Student: The target is a DUF2283 domain-containing protein from Alphaproteobacteria: MKLSYDPKANVAYIRLRERRGDVETLEITADFFVDIDETGAVCGIELLNANEQLVAGDDGRLVFVNQMNGESGELRVA

The starting nanobody, numbered sequentially along its chain, is: EVQLVESGGGLVQAGGSLRLSCVASGISSNITLMAWYRQPPGNERDWVATIALDRTNYADSVKGRFTVSRDNAKNTLYLQMNSLEPEDTATYYCWDVPNFIWGQGTLVTVSS

Backbone model:
Amino acid sequence: MKLSYDPKANVAYIRLRERRGDVETLEITADFFVDIDETGAVCGIELLNANEQLVAGDDGRLVFVNQMNGESGELRVA
Amino acid sequence: EVQLVESGGGLVQAGGSLRLSCVASGISSNITLMAWYRQPPGNERDWVATIALDRTNYADSVKGRFTVSRDNAKNTLYLQMNSLEPEDTATYYCWDVPNFIWGQGTLVTVSS
């Protein structure tokens, strides 16, 4: 799983898996798009206006928590 | 494998125009979310413009002078650069955001 974020461009992308075949992009909201491959699986999420979507609510941090082993990490995105 | 090839760079006089192309090829050559970046000599790569479906966004330094567009039938992203200034001198790269792939770059030199 890969995350890219460019605060100058105000765009982020979350790649859940490699894309298989042709991809259809569905608009969920004006700032949120879902990429679906030919297998019907969601392969990615496109975030526009990403500065507001990624920063709001968590003080500008992306937090990862593995509930099985208690490992956590965070990435400052601003 | 997705590949990006930029072209259209060259030497141009200040005030002139150039159109850059970025041709995408490979199994997943959907160009719905793409960006242009540039790297001036001796400097870091800097964001220029993004296109997402039908929406475009530009860095303040190029707004009103540069236009990004795409031709899905040809899997090609364009950057139309007008009113070029010497400060626009850079290697220009296209970036495929979903595939995390950079092109090789095309050099633009703007002389006074």
């Amino acid at each position: 799983m890969k995350l890219s974020y460019d605060p100058k461009a105000n765009v982020a992308y979350i790649r859940l898996r490699e894309r298989r075949g042709d991809v259809e992009t569905l608009e969920i909201t004006a700032d949120f798009f879902v990429d679906i491959d030919e297998t019907g699986a969601v392969c990615g999420i496109e975030l526009l206006n990403a500065n507001e979507q990624l920063v709001a609510g968590d003080d500008g941090r992306l937090v990862f928590v593995n509930q099985m082993n208690g490992e956590s990490g965070e990435l400052r995105v601003a | 494998e997705v590949q990006l090839v930029e072209s259209g760079g060259g030497l141009v006089q200040a005030g002139g125009s150039l159109r850059l192309s970025c041709v995408a090829s490979g199994i997943s050559s959907n160009i719905t979310l793409m960006a242009w970046y540039r790297q001036p000599p001796g400097n870091e790569r800097d964001w220029v413009a993004t296109i997402a479906l039908d929406r475009t966004n530009y860095a303040d330094s190029v707004k009103g002078r540069f236009t990004v567009s795409r031709d899905n039938a040809k899997n090609t992203l364009y950057l139309q650069m007008n009113s070029l200034e010497p400060e626009d001198t850079a290697t220009y790269y296209c970036w495929d955001v979903p595939n995390f792939i950079w092109g090789q770059g095309t050099l633009v030199t703007v002389s006074s």

Tutor: All the structures and binding effects here are predicted by computation, not measured in a laboratory.

Student: The first mutant has leucine in place of the binder's Ile27 in CDR1 and aspartate in place of Thr50 in CDR2. Ile27 grazes the target's Gly21 and Asp22, and Thr50 its Ala9 and Val11.

Tutor: Computed binding goes down. Leu27 makes no steady contact, and Asp50 still only grazes Ala9 and Val11, nonpolar neighbours that probably suit a charge poorly.

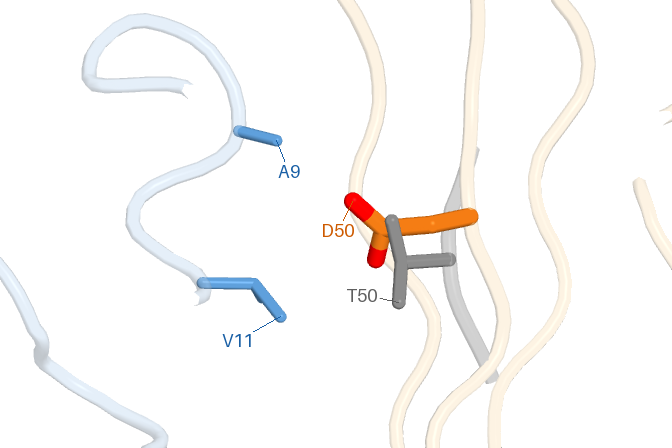
Aspartate in place of Thr50 near Ala9 and Val11, with the old side chain gray, the new one orange and target residues blue. These views use one predicted model apiece and draw its polar contacts as dashes; the description keeps to bonds found in a majority of the models.

Student: What about threonine in place of Ile31, which has no steady contact, and aspartate in place of CDR3's Asn99, which brushes the target's Arg15 and Arg19?

Tutor: The pair is predicted to improve binding and becomes the parent for further replacements. Thr31 hydrogen-bonds to the target's strand at Thr25, and Asp99 forms a salt bridge with Arg19. Either polar pairing could be responsible.

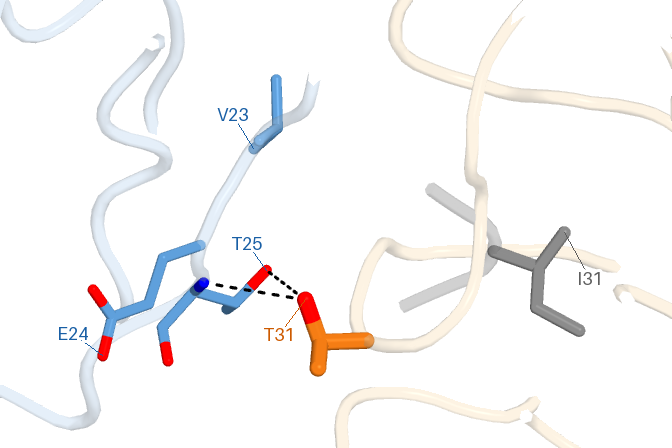
Threonine in place of Ile31 beside Val23, Glu24 and Thr25, with the old binder overlaid on the new pose.

Student: Next is tryptophan in place of Ile27, now resting against the target's Arg19, with glutamine in place of Thr31, the partner of Thr25.

Tutor: It ranks about level with the parent, which stays. Trp27 touches Arg19 and Gly21, while Gln31 holds Thr25 only through its backbone. A gain and a loss may cancel, or neither may matter much.

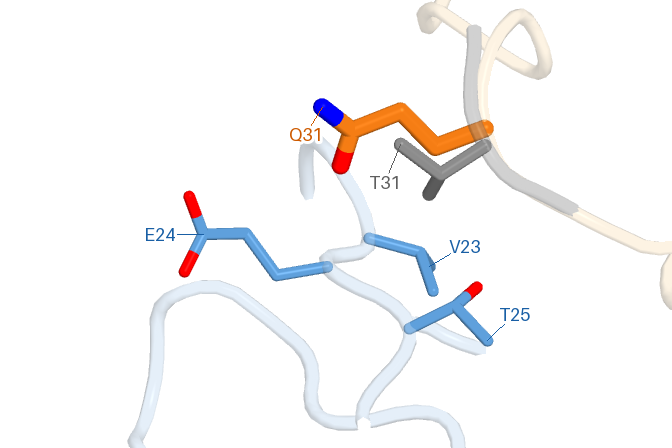
Glutamine in place of Thr31 near Val23, Glu24 and Thr25.

Student: And threonine in place of Ser28, with tryptophan in place of Thr50? Ser28's backbone bonds to the target's Arg19 and Asp22, while Thr50 hardly reaches Ala9 and Val11.

Tutor: Computed binding goes up, and both are carried forward. Thr28 bonds to Asp22 through its side chain. Trp50 bonds to Ala9's backbone and covers Ala9, Val11 and Leu48, plausibly burying a hydrophobic patch that threonine is too short to fill.

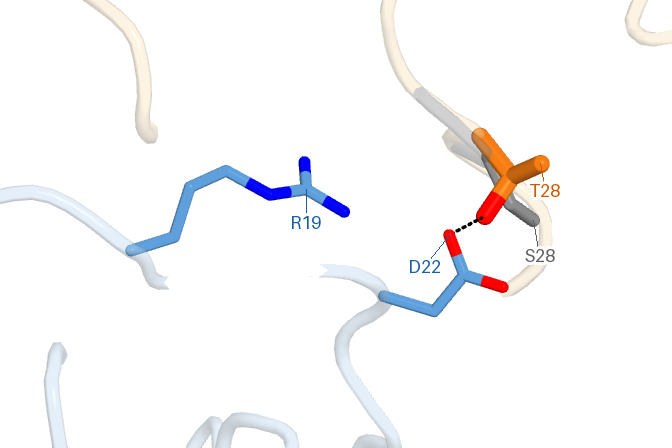
Threonine in place of Ser28 beside Arg19 and Asp22.

Student: Leu33 lies against the target's Val11, Tyr13 and Glu46, and Asn57 skims Ala9. What of phenylalanine in place of Leu33 and glutamate in place of Asn57?

Tutor: They are predicted to be harmless, but are not kept. Phe33 covers the same residues without the backbone bond to Glu46, and Glu57 has no steady partner. The site seems to accept a bigger hydrophobic group.

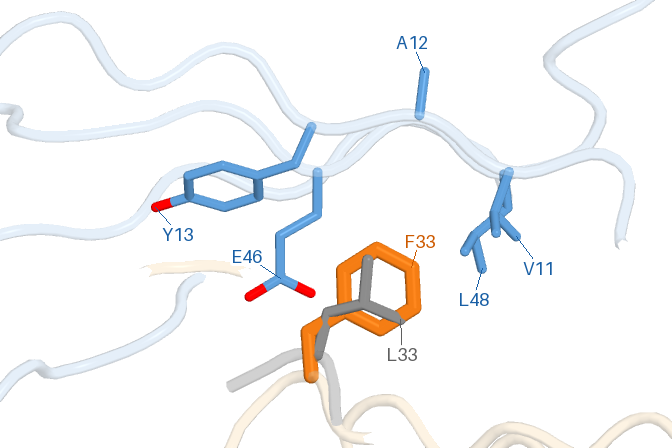
Phenylalanine in place of Leu33 near Val11, Tyr13 and Glu46.

Student: Suppose we put alanine in place of that same Leu33, and arginine in place of Leu53, which contacts the target's Thr25 and Phe33.

Tutor: That mutant ranks worse. Ala33 scarcely reaches Glu46, and Arg53 keeps only the target's Phe33. Lost hydrophobic packing is the likely cost, at either position or both.

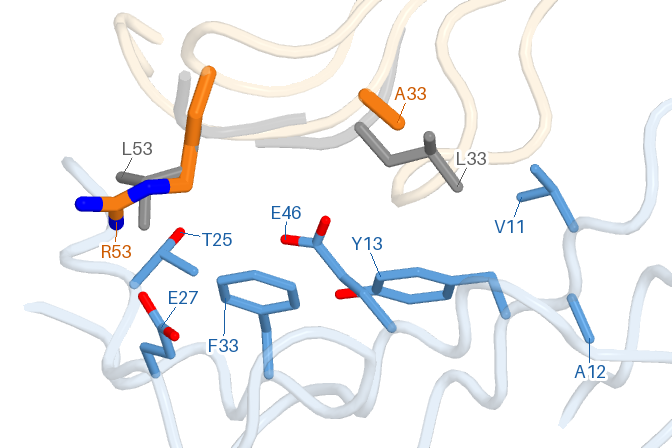
Arginine in place of Leu53 and alanine in place of Leu33, with Val11, Tyr13, Thr25, Phe33 and Glu46.

Student: Now phenylalanine in place of Ser29, which grazes the target's Arg19, and proline in place of Arg55, which forms a salt bridge with Glu27 and contacts Ala30 and Phe33.

Tutor: Computed binding holds steady, and the parent stays. Phe29 finds no lasting partner, and Pro55 merely brushes Leu48. The contacts don't explain why so much can go; perhaps solvent exposure makes Arg55's salt bridge worth little.

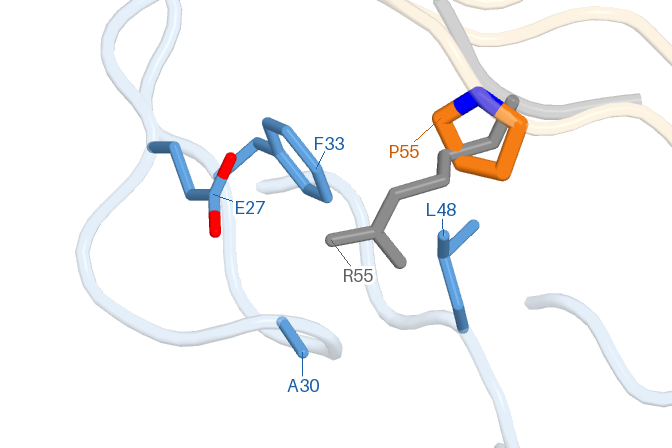
Proline in place of Arg55 near Glu27, Ala30, Phe33 and Leu48.

Student: What if phenylalanine in place of Ser29 comes with isoleucine in place of Leu33, over the target's Val11, Tyr13 and Glu46?

Tutor: This is predicted to be harmless, with no gain to keep. Phe29 again sits idle, and Ile33 reproduces leucine's contacts, suggesting that hydrophobic bulk matters more there than exact shape.

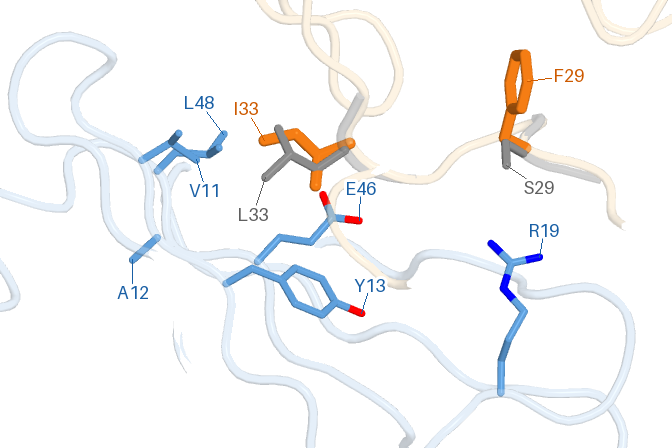
Isoleucine in place of Leu33 and phenylalanine in place of Ser29, with Val11, Tyr13, Arg19 and Glu46.

Student: How about isoleucine in place of Asn57, at the edge of the target's Ala9, and tyrosine in place of Pro98, which sits on Tyr13?

Tutor: Computed binding goes down sharply. Ile57 makes only glancing contacts. Tyr98 reaches Tyr13, Arg15, Glu18, Arg19 and Cys43 and bonds to target backbone, but the binder's Trp50 loses Leu48 and its bond to Ala9. The large ring may push the binder out of position.

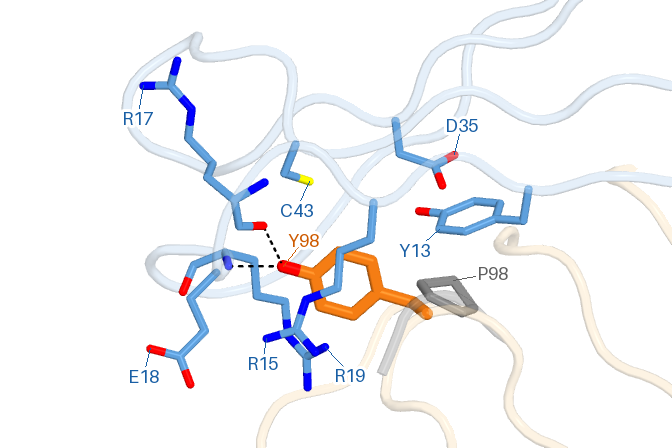
Tyrosine in place of Pro98 among Tyr13, Arg15, Glu18, Arg19 and Cys43.

Student: Then asparagine in place of Thr28, which bonds to the target's Arg19 and Asp22, and proline in place of Ala52, which touches its Phe33?

Tutor: These are predicted to impair binding severely. Asn28 only skims Asp22, Pro52 only skims Phe33 and Glu46, and the binder's Thr31 loses its side-chain bonds to Thr25. Proline may distort CDR2, though the loosened CDR1 could matter as much.

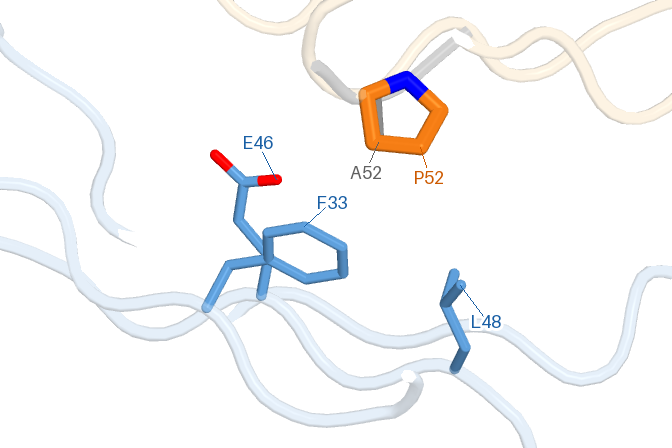
Proline in place of Ala52 near Phe33, Glu46 and Leu48.

Student: Thr32 rests on the target's Val23, and Asp99 pairs with Arg19. What happens with lysine in place of Thr32 and glutamine in place of Asp99?

Tutor: The mutant ranks worse. Gln99 touches Arg19 without a salt bridge, and Lys32 brings a positive charge close to that arginine. Attraction probably gives way to repulsion.

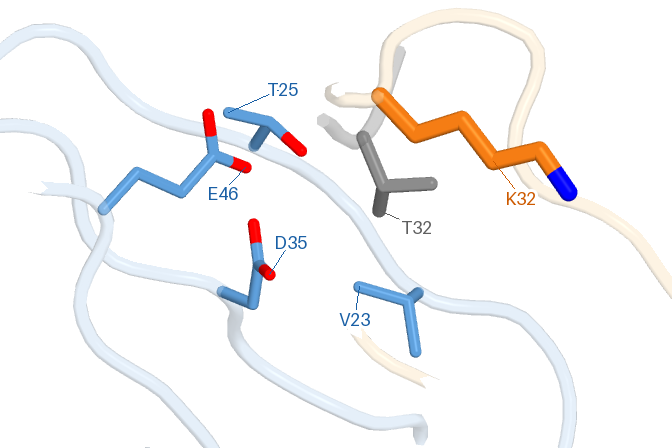
Lysine in place of Thr32 near Val23, Thr25, Asp35 and Glu46.

Student: And restoring isoleucine in place of Thr31 and threonine in place of Trp50? Thr31 holds the target's Thr25, and Trp50 covers Ala9, Val11 and Leu48.

Tutor: The reversal is predicted to be harmful. Ile31 has no steady contact, although the binder's Thr32 takes up bonding to Thr25. Thr50 leaves the hydrophobic patch mostly uncovered, which may be the greater loss.

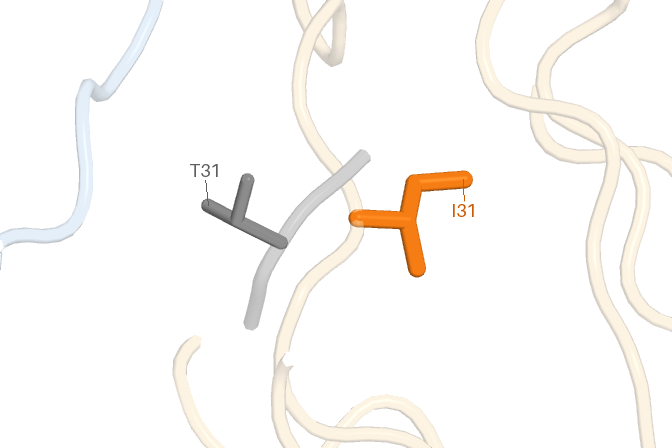
Isoleucine in place of Thr31, with the old binder overlaid on the new pose and no target residue close enough to draw.

Student: Consider methionine in place of Thr32, on the target's Val23, and lysine in place of Pro98, on Tyr13.

Tutor: Computed binding goes down. Met32 makes only light contacts. Lys98 keeps Tyr13 but presses against Arg19, where both its length and its charge may be unwelcome.

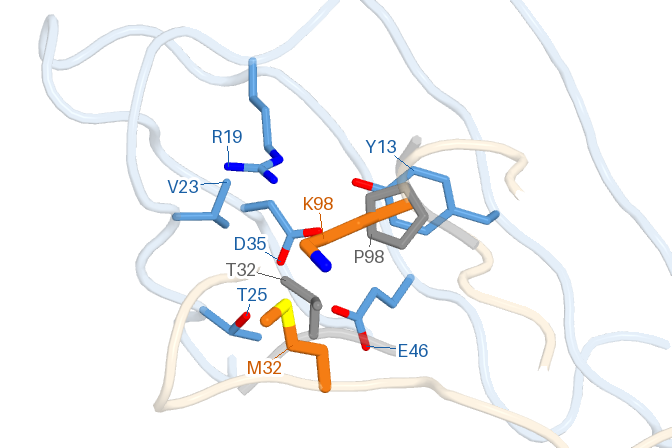
Lysine in place of Pro98 and methionine in place of Thr32, with Tyr13, Arg19, Val23, Thr25 and Glu46.

Student: What about lysine in place of Trp50, on the Ala9 patch, and aspartate in place of Phe100, which lies across the target's Lys2, Leu3, Ser4 and Arg15?

Tutor: This ranks far worse. Lys50 bonds to the backbone of Ala9 and Asn10, and Asp100 forms a salt bridge with Lys2. These polar links apparently cannot replace the packing of the aromatic rings.

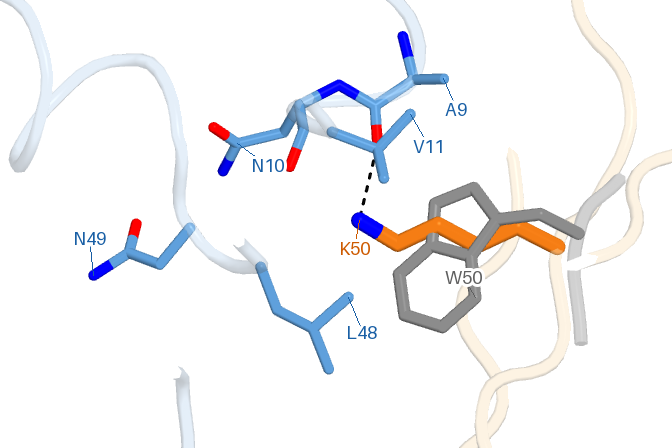
Lysine in place of Trp50 near Ala9, Asn10, Val11 and Leu48.

Student: Suppose isoleucine in place of Thr31, the partner of the target's Thr25, joins phenylalanine in place of Leu33, over Val11, Tyr13 and Glu46.

Tutor: Computed binding is about unchanged, so the parent stays. Phe33 keeps that packing, Ile31 grazes Arg19, and the binder's Thr32 again bonds to Thr25. Thr31 thus looks dispensable, pointing to the loss of Trp50 as the trouble in the earlier reversal.

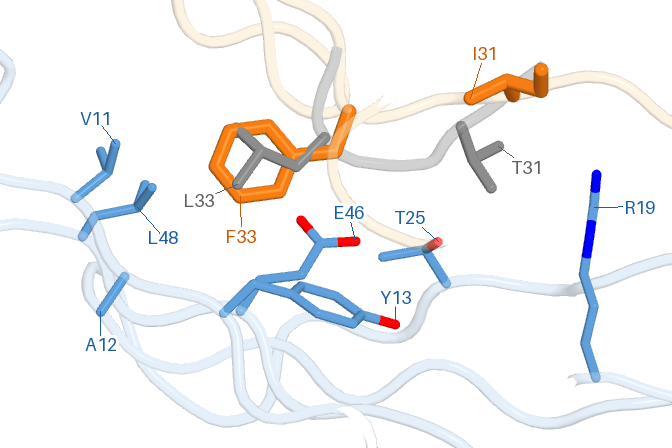
Phenylalanine in place of Leu33 and isoleucine in place of Thr31, with Val11, Tyr13, Arg19, Thr25 and Glu46.

Student: And methionine in place of Ala52, against the target's Phe33, with leucine in place of Pro98, against Tyr13?

Tutor: They are predicted to impair binding. Met52 adds Glu46 and Leu48, but Leu98 leaves Tyr13 for Arg19 and Val23, and the binder's Thr28 loses its hydrogen bonds. The added bulk may displace CDR1.

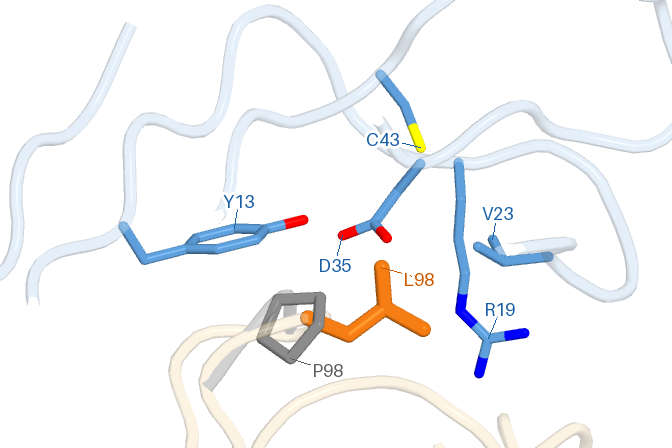
Leucine in place of Pro98 near Tyr13, Arg19 and Val23.

Student: Now alanine in place of Ser29, proline in place of Val97 and alanine in place of Pro98. Ser29 brushes the target's Arg19, and the other two sit on Tyr13.

Tutor: The trio is predicted to be helpful and becomes the parent. Pro97 and Ala98 stay on Tyr13, and Ala29 grazes Arg19 and Asp22. The binder's Trp95 gains a bond to Ser4, and its Thr32 reaches Asp35. Moving the proline may seat CDR3 better, but no single replacement can be credited.

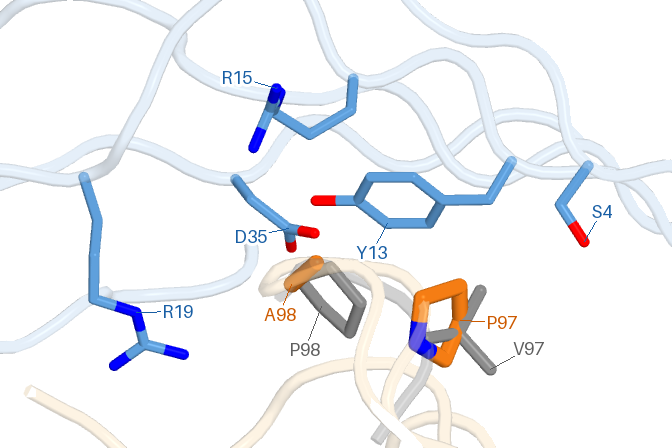
Alanine in place of Pro98 and proline in place of Val97, with Ser4, Tyr13, Arg15 and Arg19.

Student: What of isoleucine in place of Asp99, paired with the target's Arg19, and valine in place of Phe100, spread over Lys2, Leu3, Ser4 and Arg15?

Tutor: Computed binding goes down. Ile99 has no steady contact, and Val100 hardly reaches Lys2 and Arg15. The binder's Asp96 takes over the salt bridge, so the missing ring may be the larger cost.

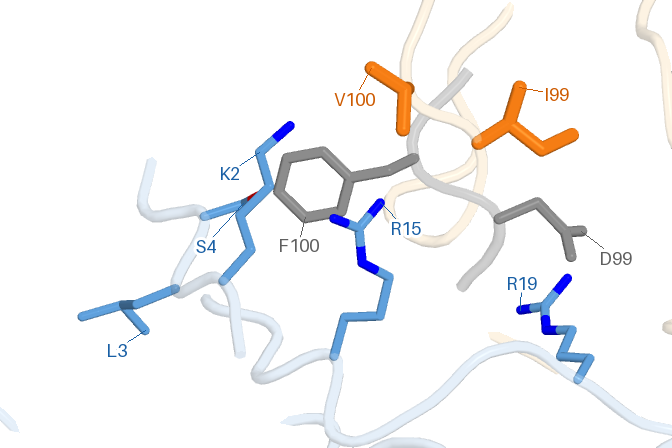
Valine in place of Phe100 and isoleucine in place of Asp99, with Lys2, Leu3, Ser4, Arg15 and Arg19.

Student: Which design is best overall?

Tutor: The one carrying Thr28, Ala29, Thr31, Trp50, Pro97, Ala98 and Asp99. It ranks far better than the start, with a confidently predicted interface: EVQLVESGGGLVQAGGSLRLSCVASGITANTTLMAWYRQPPGNERDWVAWIALDRTNYADSVKGRFTVSRDNAKNTLYLQMNSLEPEDTATYYCWDPADFIWGQGTLVTVSS

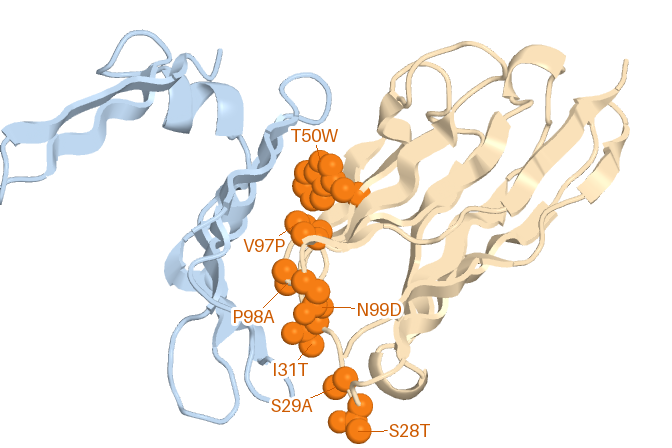
The final complex, with the target pale blue, the binder pale orange and side chains that differ from the start as orange spheres.

Student: So what does this target want from a binder?

Tutor: The predictions favor aromatic rings at binder positions 50 and 100: tryptophan over the target's Ala9, Val11 and Leu48, and phenylalanine over Lys2, Leu3, Ser4 and Arg15. Position 33 suits leucine, isoleucine or phenylalanine, and compact residues at 97 and 98 fit against Tyr13. Among polar contacts, they favor aspartate at 99 facing Arg19 and threonine at 28 facing Asp22, while 31 and 55 are more forgiving. The framework's Tyr37, Asp46 and Trp47 meet the target's Asp6, Lys8 and Ala9, but are never varied.

Since the replacements come in groups, the warnings are inferences: avoid charges at 50, lysine near the target's Arg19, bulk at 98, proline at 52, and small side chains at 33, 50 or 100.